# Mutating a minibinder against a winged helix-turn-helix protein

The target was a winged helix-turn-helix domain-containing protein from Dysgonomonas.

Target sequence, possibly a single domain: MVKRDINIRAKFIRGLLLTNKEMSLRQIVEITKHDDITVAVTIGWLLHDERIKAYKDQFGSIHLVFDSPISEIYY

Starting binder sequence: MSKKERIKEELEEELEEAIEIVKEAVKKGKLSKEDGLWLLMKLKAIAFNVDENDVEEALKKFREVYEELKKEISS

Predicted structure:
């Protein structure tokens, strides 16, 4: 059963996004060492979390953003 | 099993088909890898959220994205 494995991968990717706030799909693939389809499907699962958003930039590249208003402290 | 659980399983099976379609389309140059990954992310996000959303709306959204995939590979 792969459901437990997707949760472990999702937690790791979520942790990366919490730390970096924005990452490309390519960067996530490089860091996690999983194939890109597995990463994309895992991120699709993560999108149920309303704080995580996905967009395509002007070059067609996919980016994931962690939008946490509390974690950004302005000076 | 409940209606929601059965439909969720059916959508996950269709997602597995979509994964193979994307793999072949990218290999043949009919679909960019990034566009394929984007569509798979959207399909997974919809399939995962069936339990929290109107089942009919989820099915409609899933079908729309799946048809978009089919259009991308037909050109």
């Amino acid at each position: 059963m792969v459901k437990r494995d997707i949760n472990i991968r999702a937690k790791f990717i979520r942790g990366l996004l919490l730390t970096n706030k924005e990452m490309s799909l390519r960067q996530i693939v490089e860091i996690t060492k999983h194939d890109d389809i597995t990463v994309a499907v895992t991120i699709g699962w993560l999108l149920h979390d309303e704080r995580i958003k996905a967009y395509k930039d002007q070059f067609g590249s996919i980016h994931l953003v962690f939008d946490s208003p509390i974690s950004e402290i302005y000076y | 099993m409940s209606k929601k659980e059965r439909i969720k399983e059916e959508l996950e099976e269709e997602l597995e088909e979509a994964i193979e379609i994307v793999k072949e389309a990218v290999k043949k140059g009919k679909l960019s890898k990034e566009d394929g990954l984007w569509l798979l992310m959207k399909l997974k996000a919809i399939a995962f959220n069936v339990d929290e959303n109107d089942v009919e709306e989820a099915l409609k959204k899933f079908r729309e994205v799946y048809e978009e995939l089919k259009k991308e590979i037909s050109s």

Every structure and binding outcome described here was predicted by computation, and none was measured.

## 1. Lys33 to Trp and Glu34 to Phe

With binder Lys33 changed to Trp and Glu34 to Phe, predicted engagement with the target faded sharply. In the starting design, these neighbours on the second helix made polar contacts: Lys33 formed a salt bridge with target Asp36, and Glu34 hydrogen-bonded to the backbone of target Ile62. The variant could not be placed reliably on the target, perhaps because aromatic rings could replace neither interaction. The starting design remained the running best.

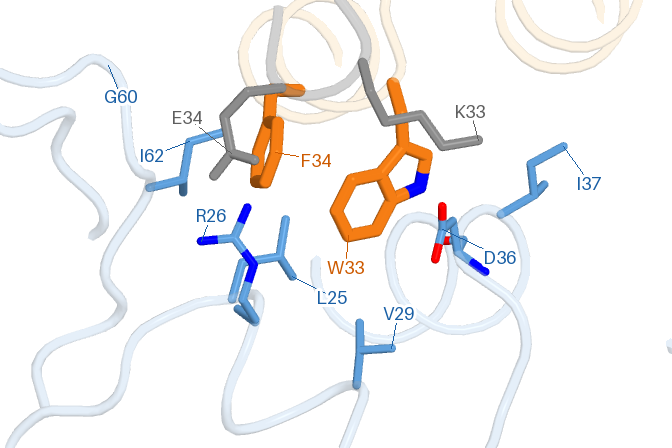
Lys33 to Trp and Glu34 to Phe, with old side chains in gray, new ones in orange, and target residues including Arg26, Asp36 and Ile62 in blue. Dashes in these pictures mark polar contacts in a single prediction; the discussion ignores those that don't recur across predictions.

## 2. Trp38 to Phe and Met41 to Tyr

The design carrying Trp38 to Phe and Met41 to Tyr was compared with the running best, and its predicted binding was judged far worse. On the binder's second helix, Trp38 had rested against target strand residues Ala54, Tyr55, Lys56 and Ile62, while Met41 met target Ala40, Ile43 and Ile62. No dependable binding arrangement emerged, and the pair was dropped. Phenylalanine may have covered too little of the strands, or the rigid, hydroxyl-bearing tyrosine may have fitted the nonpolar patch poorly.

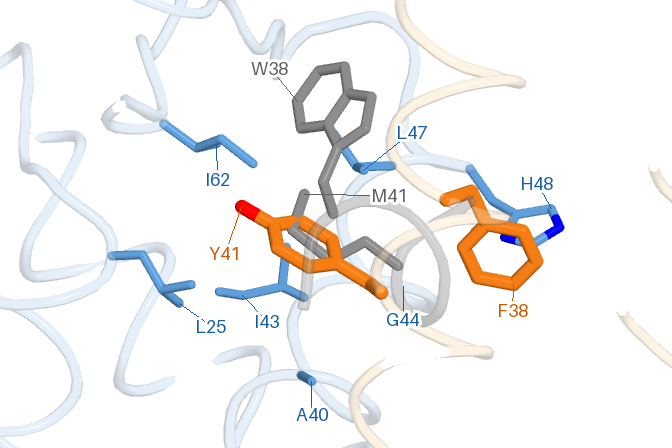
Trp38 to Phe and Met41 to Tyr, with target Ala40, Ile43, Leu47 and Ile62.

## 3. Trp38 to Asp and Met41 to Gln

For the design with Trp38 to Asp and Met41 to Gln, computed affinity declined steeply. Its position on the target was uncertain, leaving no new contacts to interpret. Polar groups are costly to remove from water unless they find partners, so putting them in place of the hydrophobic side chains around target Ile62 was a plausible cause. Neither mutation was kept.

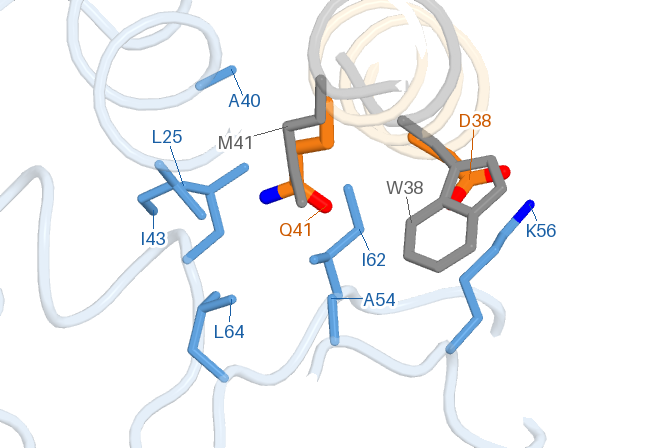
Trp38 to Asp and Met41 to Gln, overlaid on the earlier design's pose, with target Ile43, Ala54, Lys56 and Ile62.

## 4. Leu37 to Arg

The Leu37 to Arg design's modelled engagement weakened greatly. From the second helix, binder Leu37 had nestled among target Leu25, Asp36, Ile37 and Ala40, whereas the arginine variant gave no trustworthy complex. Even with an aspartate nearby, this largely nonpolar site probably could not accommodate a long, charged side chain. Leucine stayed.

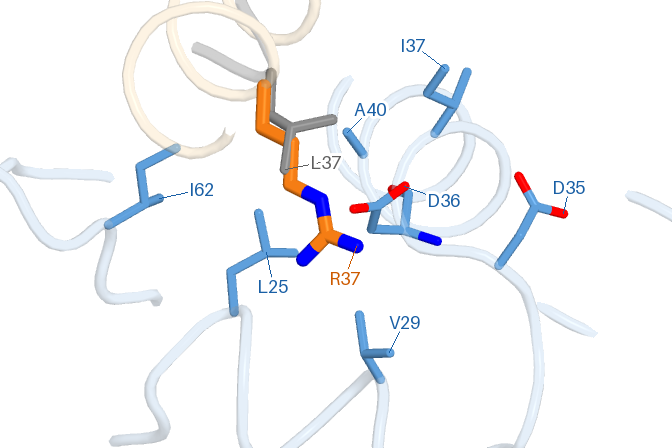
Leu37 to Arg, overlaid on the earlier design's pose, with target Leu25, Asp36, Ile37 and Ala40.

## 5. Met41 to Ile, Ala45 to His and Asn49 to Pro

Met41 to Ile, Ala45 to His and Asn49 to Pro were assessed together against the running best, and predicted binding was judged better. Binder Ile41 kept methionine's partners. Where Ala45 had reached only target Gly44, His45 also lay against Leu47 and His48, and its backbone hydrogen-bonded to the latter. In the binder's loop, Pro49 merely grazed target His48, as asparagine had.

Binder Phe48 exchanged packing against target His48 for a backbone hydrogen bond, while binder Glu34 lost its bond to target Ile62. The wider reach of His45 may explain the gain, although no mutation was tested alone. This design became the running best.

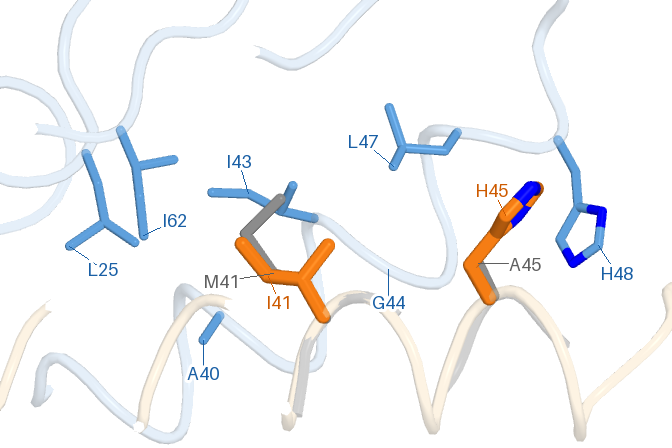
Met41 to Ile and Ala45 to His, with target Ile43, Gly44, Leu47 and His48.

## 6. Leu37 to Ala and Lys44 to Leu

With Leu37 to Ala and Lys44 to Leu, predicted affinity fell a long way. Binder Ala37 only skimmed the site that leucine had filled. Farther along the helix, Leu44 kept lysine's contacts with target Val41 and Gly44 but lost Trp45. Salt bridges to target Asp36 and Arg26 also disappeared, though binder Glu34 regained its hydrogen bond. An underfilled site at position 37 seemed a likely contributor, but Leu44 could have shared the blame. Both were discarded.

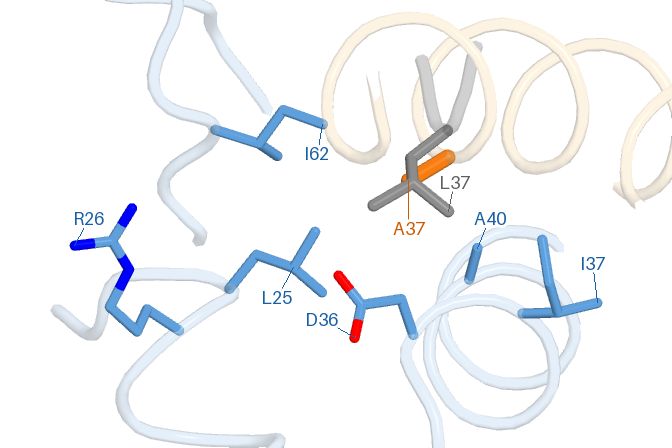
Leu37 to Ala, with target Leu25, Ile37, Ala40 and Ile62.

## 7. Lys23 to His, Glu34 to Ala and Asp35 to Glu

After Lys23 to His, Glu34 to Ala and Asp35 to Glu, engagement was expected to fade. His23, on the binder's first helix, still met target Ile37. Ala34, however, gave up glutamate's salt bridge with target Arg26 and most of its contact with the strand. Glu35 failed to maintain aspartate's salt bridge with target Lys56, a reminder that keeping a charge need not preserve its geometry. The lost ion pairs may account for the decline, and the running best stood.

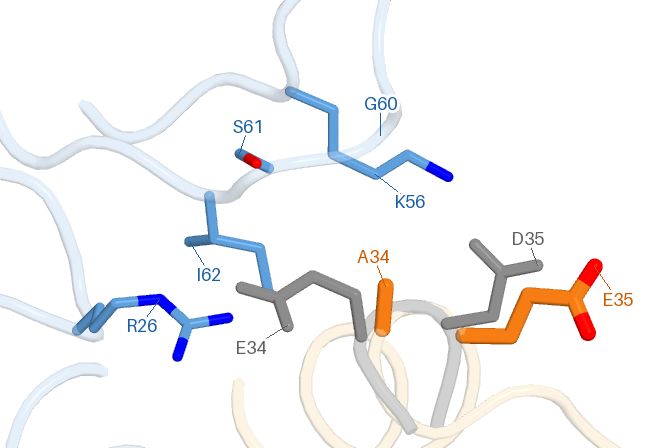
Glu34 to Ala and Asp35 to Glu, with target Arg26, Lys56, Ser61 and Ile62.

## 8. Lys44 to Ala

The Lys44 to Ala design was weighed against the running best, and its computed binding came out better. Lysine had touched target Val41, Gly44 and Trp45, while alanine touched only Val41. Its neighbours gained, however: binder His45 added hydrogen bonds to target His48 and the Gly44 backbone, and binder Phe48 reached target Ile6. Trimming the long side chain to a methyl group may have let these residues settle more favorably. Ala44 was carried forward.

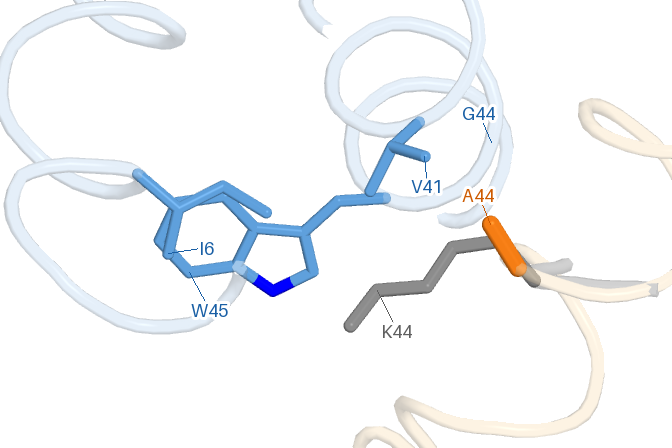
Lys44 to Ala, with target Ile6, Val41, Gly44 and Trp45.

## 9. Lys33 to Arg and Leu39 to Phe

For the design with Lys33 to Arg and Leu39 to Phe, modelled affinity improved. Binder Arg33 preserved the salt bridge with target Asp36, while approaching the similarly charged target Arg26. Position 39, also on the second helix, made no lasting contact with the target as either residue. Binder Ile19 picked up target Val2, but the contacts offered no clear explanation for the gain. Both mutations entered the running best.

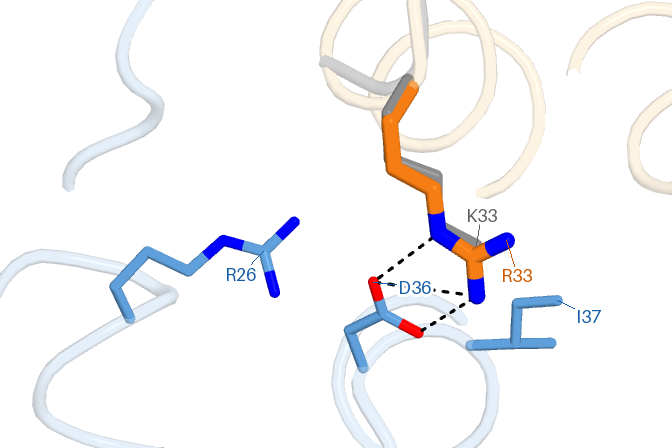
Lys33 to Arg, with target Arg26, Asp36 and Ile37.

## 10. Ile19 to Phe, Ile41 to Ala and Val50 to Ile

With Ile19 to Phe, Ile41 to Ala and Val50 to Ile, predicted engagement weakened. On the first helix, Phe19 kept target Ile37 and traded Val2 for Val41. Ala41 made only glancing contacts where isoleucine had fitted against target Ala40, Ile43 and Ile62, and loop residue Ile50 lost valine's contact with target His48. Reduced hydrophobic filling at position 41 was a reasonable suspect, though it was not isolated. None of these mutations was retained.

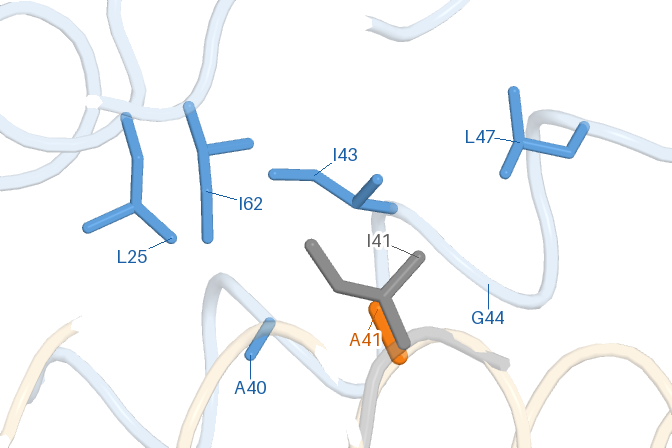
Ile41 to Ala, with target Ala40, Ile43, Gly44 and Ile62.

## 11. Glu12 to Tyr, Glu34 to Trp and Phe48 to Ser

The design combining Glu12 to Tyr, Glu34 to Trp and Phe48 to Ser was set against the running best, and its predicted binding was judged far worse. Tyr12, on the first helix, still touched target Lys3 but lacked the salt bridge. Trp34 exchanged the bridge to target Arg26 for contact with Leu25, Gly60, Ser61 and Ile62.

Binder Phe48 had spanned target Lys3, Ile6, Val41 and Trp45. Of these, serine kept only Trp45, alongside a hydrogen bond to target His48. The lost charge pairs and aromatic coverage probably outweighed any new packing, and the design was set aside.

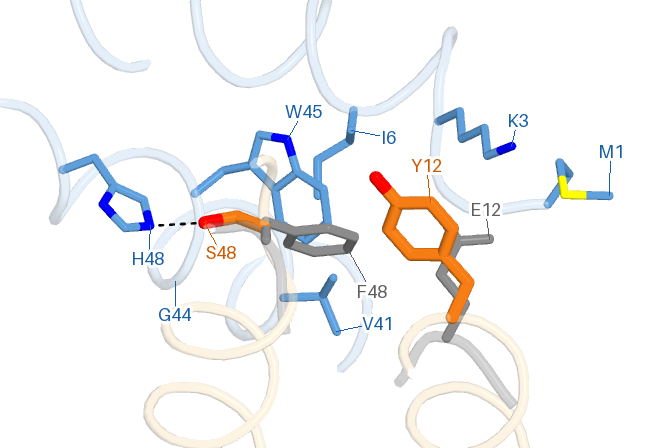
Glu12 to Tyr and Phe48 to Ser, with target Lys3, Ile6, Trp45 and His48.

## 12. Leu40 to Phe

For the Leu40 to Phe design, computed affinity dropped sharply. This second-helix position touched target Ile37 both before and after, and the losses appeared elsewhere: binder Ile19 parted from target Val2 and Ile37, and binder Phe48 from target Val41. The bulkier ring may have disturbed the surrounding fit without finding new partners of its own. Leucine was kept.

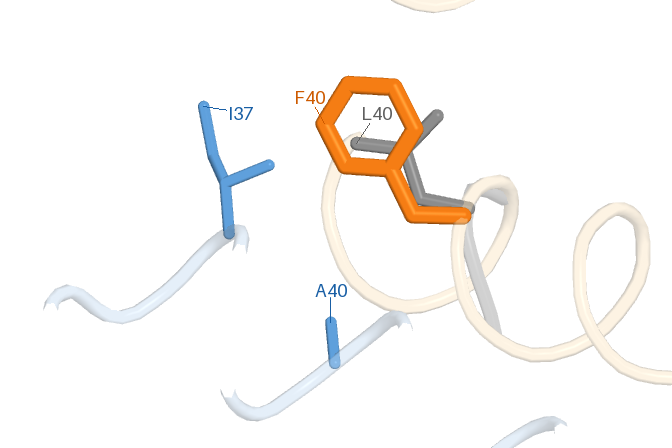
Leu40 to Phe, with target Ile37 and Ala40.

## 13. Val50 to Lys

The Val50 to Lys design's predicted engagement remained about steady. Valine had leaned on target His48, which lysine only brushed, and binder Phe48 lost contact with target Val41. These contacts apparently mattered little, perhaps because a lysine on the loop could keep its charge in water. The running best retained Val50.

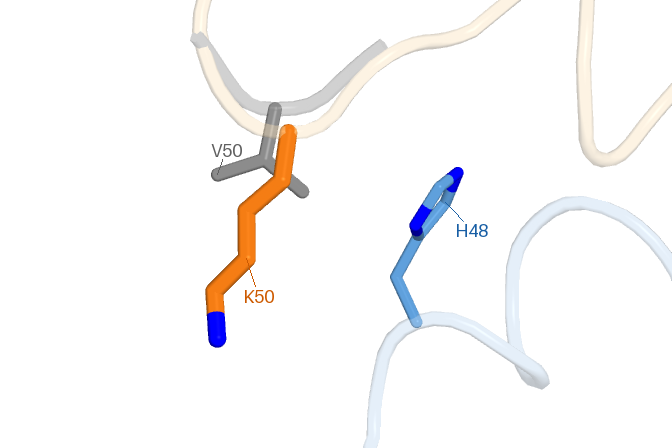
Val50 to Lys, with target His48.

## 14. Arg33 to Lys

The Arg33 to Lys design was compared with the running best, and its modelled binding was judged roughly equivalent. Lysine held the salt bridge with target Asp36 without the close approach to target Arg26, so either positive residue seemed adequate. This reversal also pointed to Phe39 as the likelier source of the gain in design 9, for reasons the contacts did not reveal. Arg33 stayed in place.

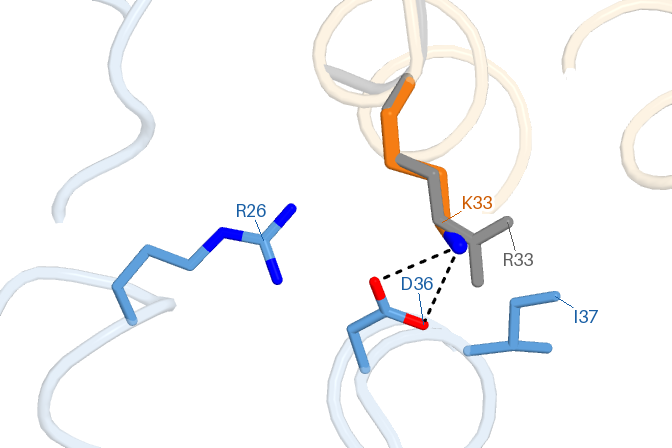
Arg33 to Lys, with target Arg26, Asp36 and Ile37.

## 15. Lys23 to Gly and Leu40 to Ile

With Lys23 to Gly and Leu40 to Ile, predicted affinity held about level. Binder Gly23 lost lysine's contact with target Ile37, while binder Ile40 kept that same partner and added target Ala40 and Val41. The effects may have cancelled, or both may have been small. Position 40 seemed to tolerate another aliphatic residue of leucine's size, but neither mutation was adopted.

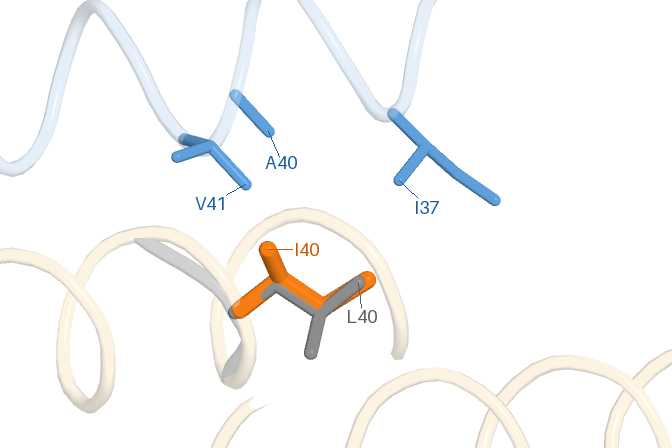
Leu40 to Ile, with target Ile37, Ala40 and Val41.

## 16. Leu40 to Tyr, Ala44 to Gly and Pro49 to Lys

After Leu40 to Tyr, Ala44 to Gly and Pro49 to Lys, computed engagement faded. Binder Tyr40 still met target Ile37, but Gly44 loosened the contact with target Val41, and Lys49 had no consistent partner. New contacts formed with target Gly44, Trp45 and His48, yet binder Glu12 lost its salt bridge and Ile19 left target Val2 and Ile37.

That change at Ile19 echoed design 12, again suggesting a poor fit for a ring at position 40. Glycine could also have made the helix less stable. The running best was unchanged.

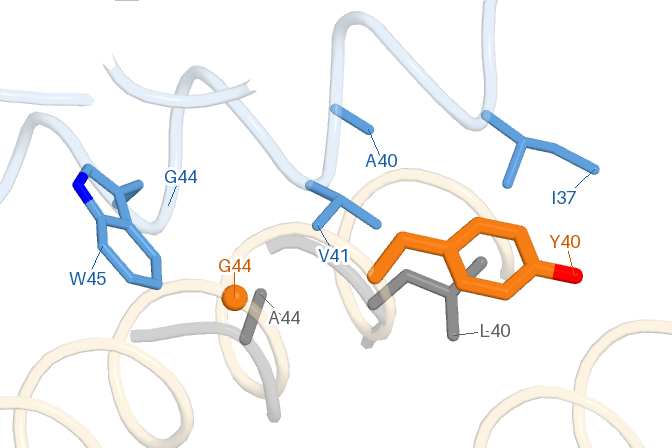
Leu40 to Tyr and Ala44 to Gly, with target Ile37, Val41, Gly44 and Trp45.

## 17. Leu15 to Tyr

The Leu15 to Tyr design was assessed against the running best, and its predicted binding was judged about equal. On the first helix, tyrosine lay against target Val2 and Val41, which leucine had scarcely reached. Binder Glu34 and Pro49 also gained contacts, but Leu37 lost target Ala40, and Phe48 lost target Ile6 and its backbone bond to target His48. Gains and losses may have balanced, and Leu15 was retained.

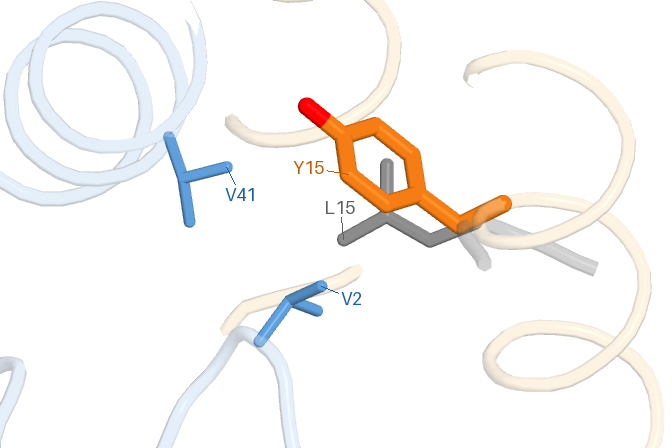
Leu15 to Tyr, with target Val2 and Val41.

## The overall best design and what the predictions favored

Design 9 was the overall best, with far better predicted binding than the start and a confidently modelled interface. It carried Lys33 to Arg, Leu39 to Phe, Met41 to Ile, Lys44 to Ala, Ala45 to His and Asn49 to Pro.

Final binder sequence: MSKKERIKEELEEELEEAIEIVKEAVKKGKLSREDGLWFLIKLAHIAFPVDENDVEEALKKFREVYEELKKEISS

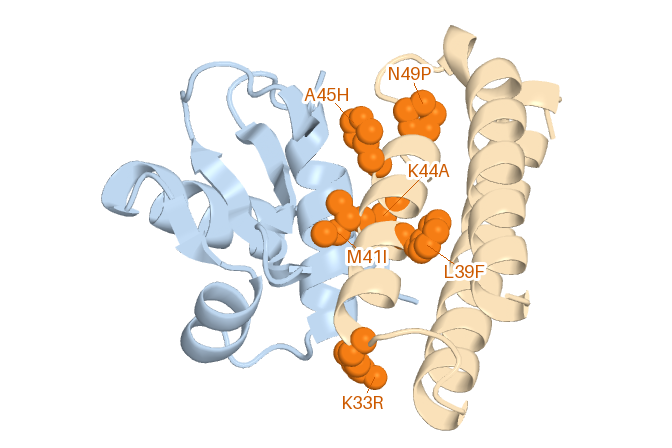
The whole final complex, with the target in pale blue, the binder in pale orange, and side chains that differ from the start as orange spheres.

The predictions favored a hydrophobic face on the binder's second helix: Leu37 beside target Leu25 and Ile37, Trp38 across the target's strands, and a substantial nonpolar residue such as Ile41 against target Ile43 and Ile62. Binder position 40 suited leucine or apparently isoleucine, and position 44 did better with alanine than lysine. Beyond it, the best design placed His45 for hydrogen bonding with target Gly44 and His48, and the Phe48 ring over target Ile6 and Trp45. Phe39 seemed to help indirectly.

Around this core, the favored design matched charges, pairing binder Glu12, Glu34 and Asp35 with target Lys3, Arg26 and Lys56, respectively, and a positive residue at binder position 33 with target Asp36. Binder positions 15, 23 and 50 appeared more forgiving.

The predictions argued most directly against arginine at binder position 37 and phenylalanine at 40. On the weaker evidence of combined mutations, they also discouraged shrinking Leu37, Ile41 or Phe48, replacing Trp38, putting polar groups at position 41, and giving up the surrounding salt bridges.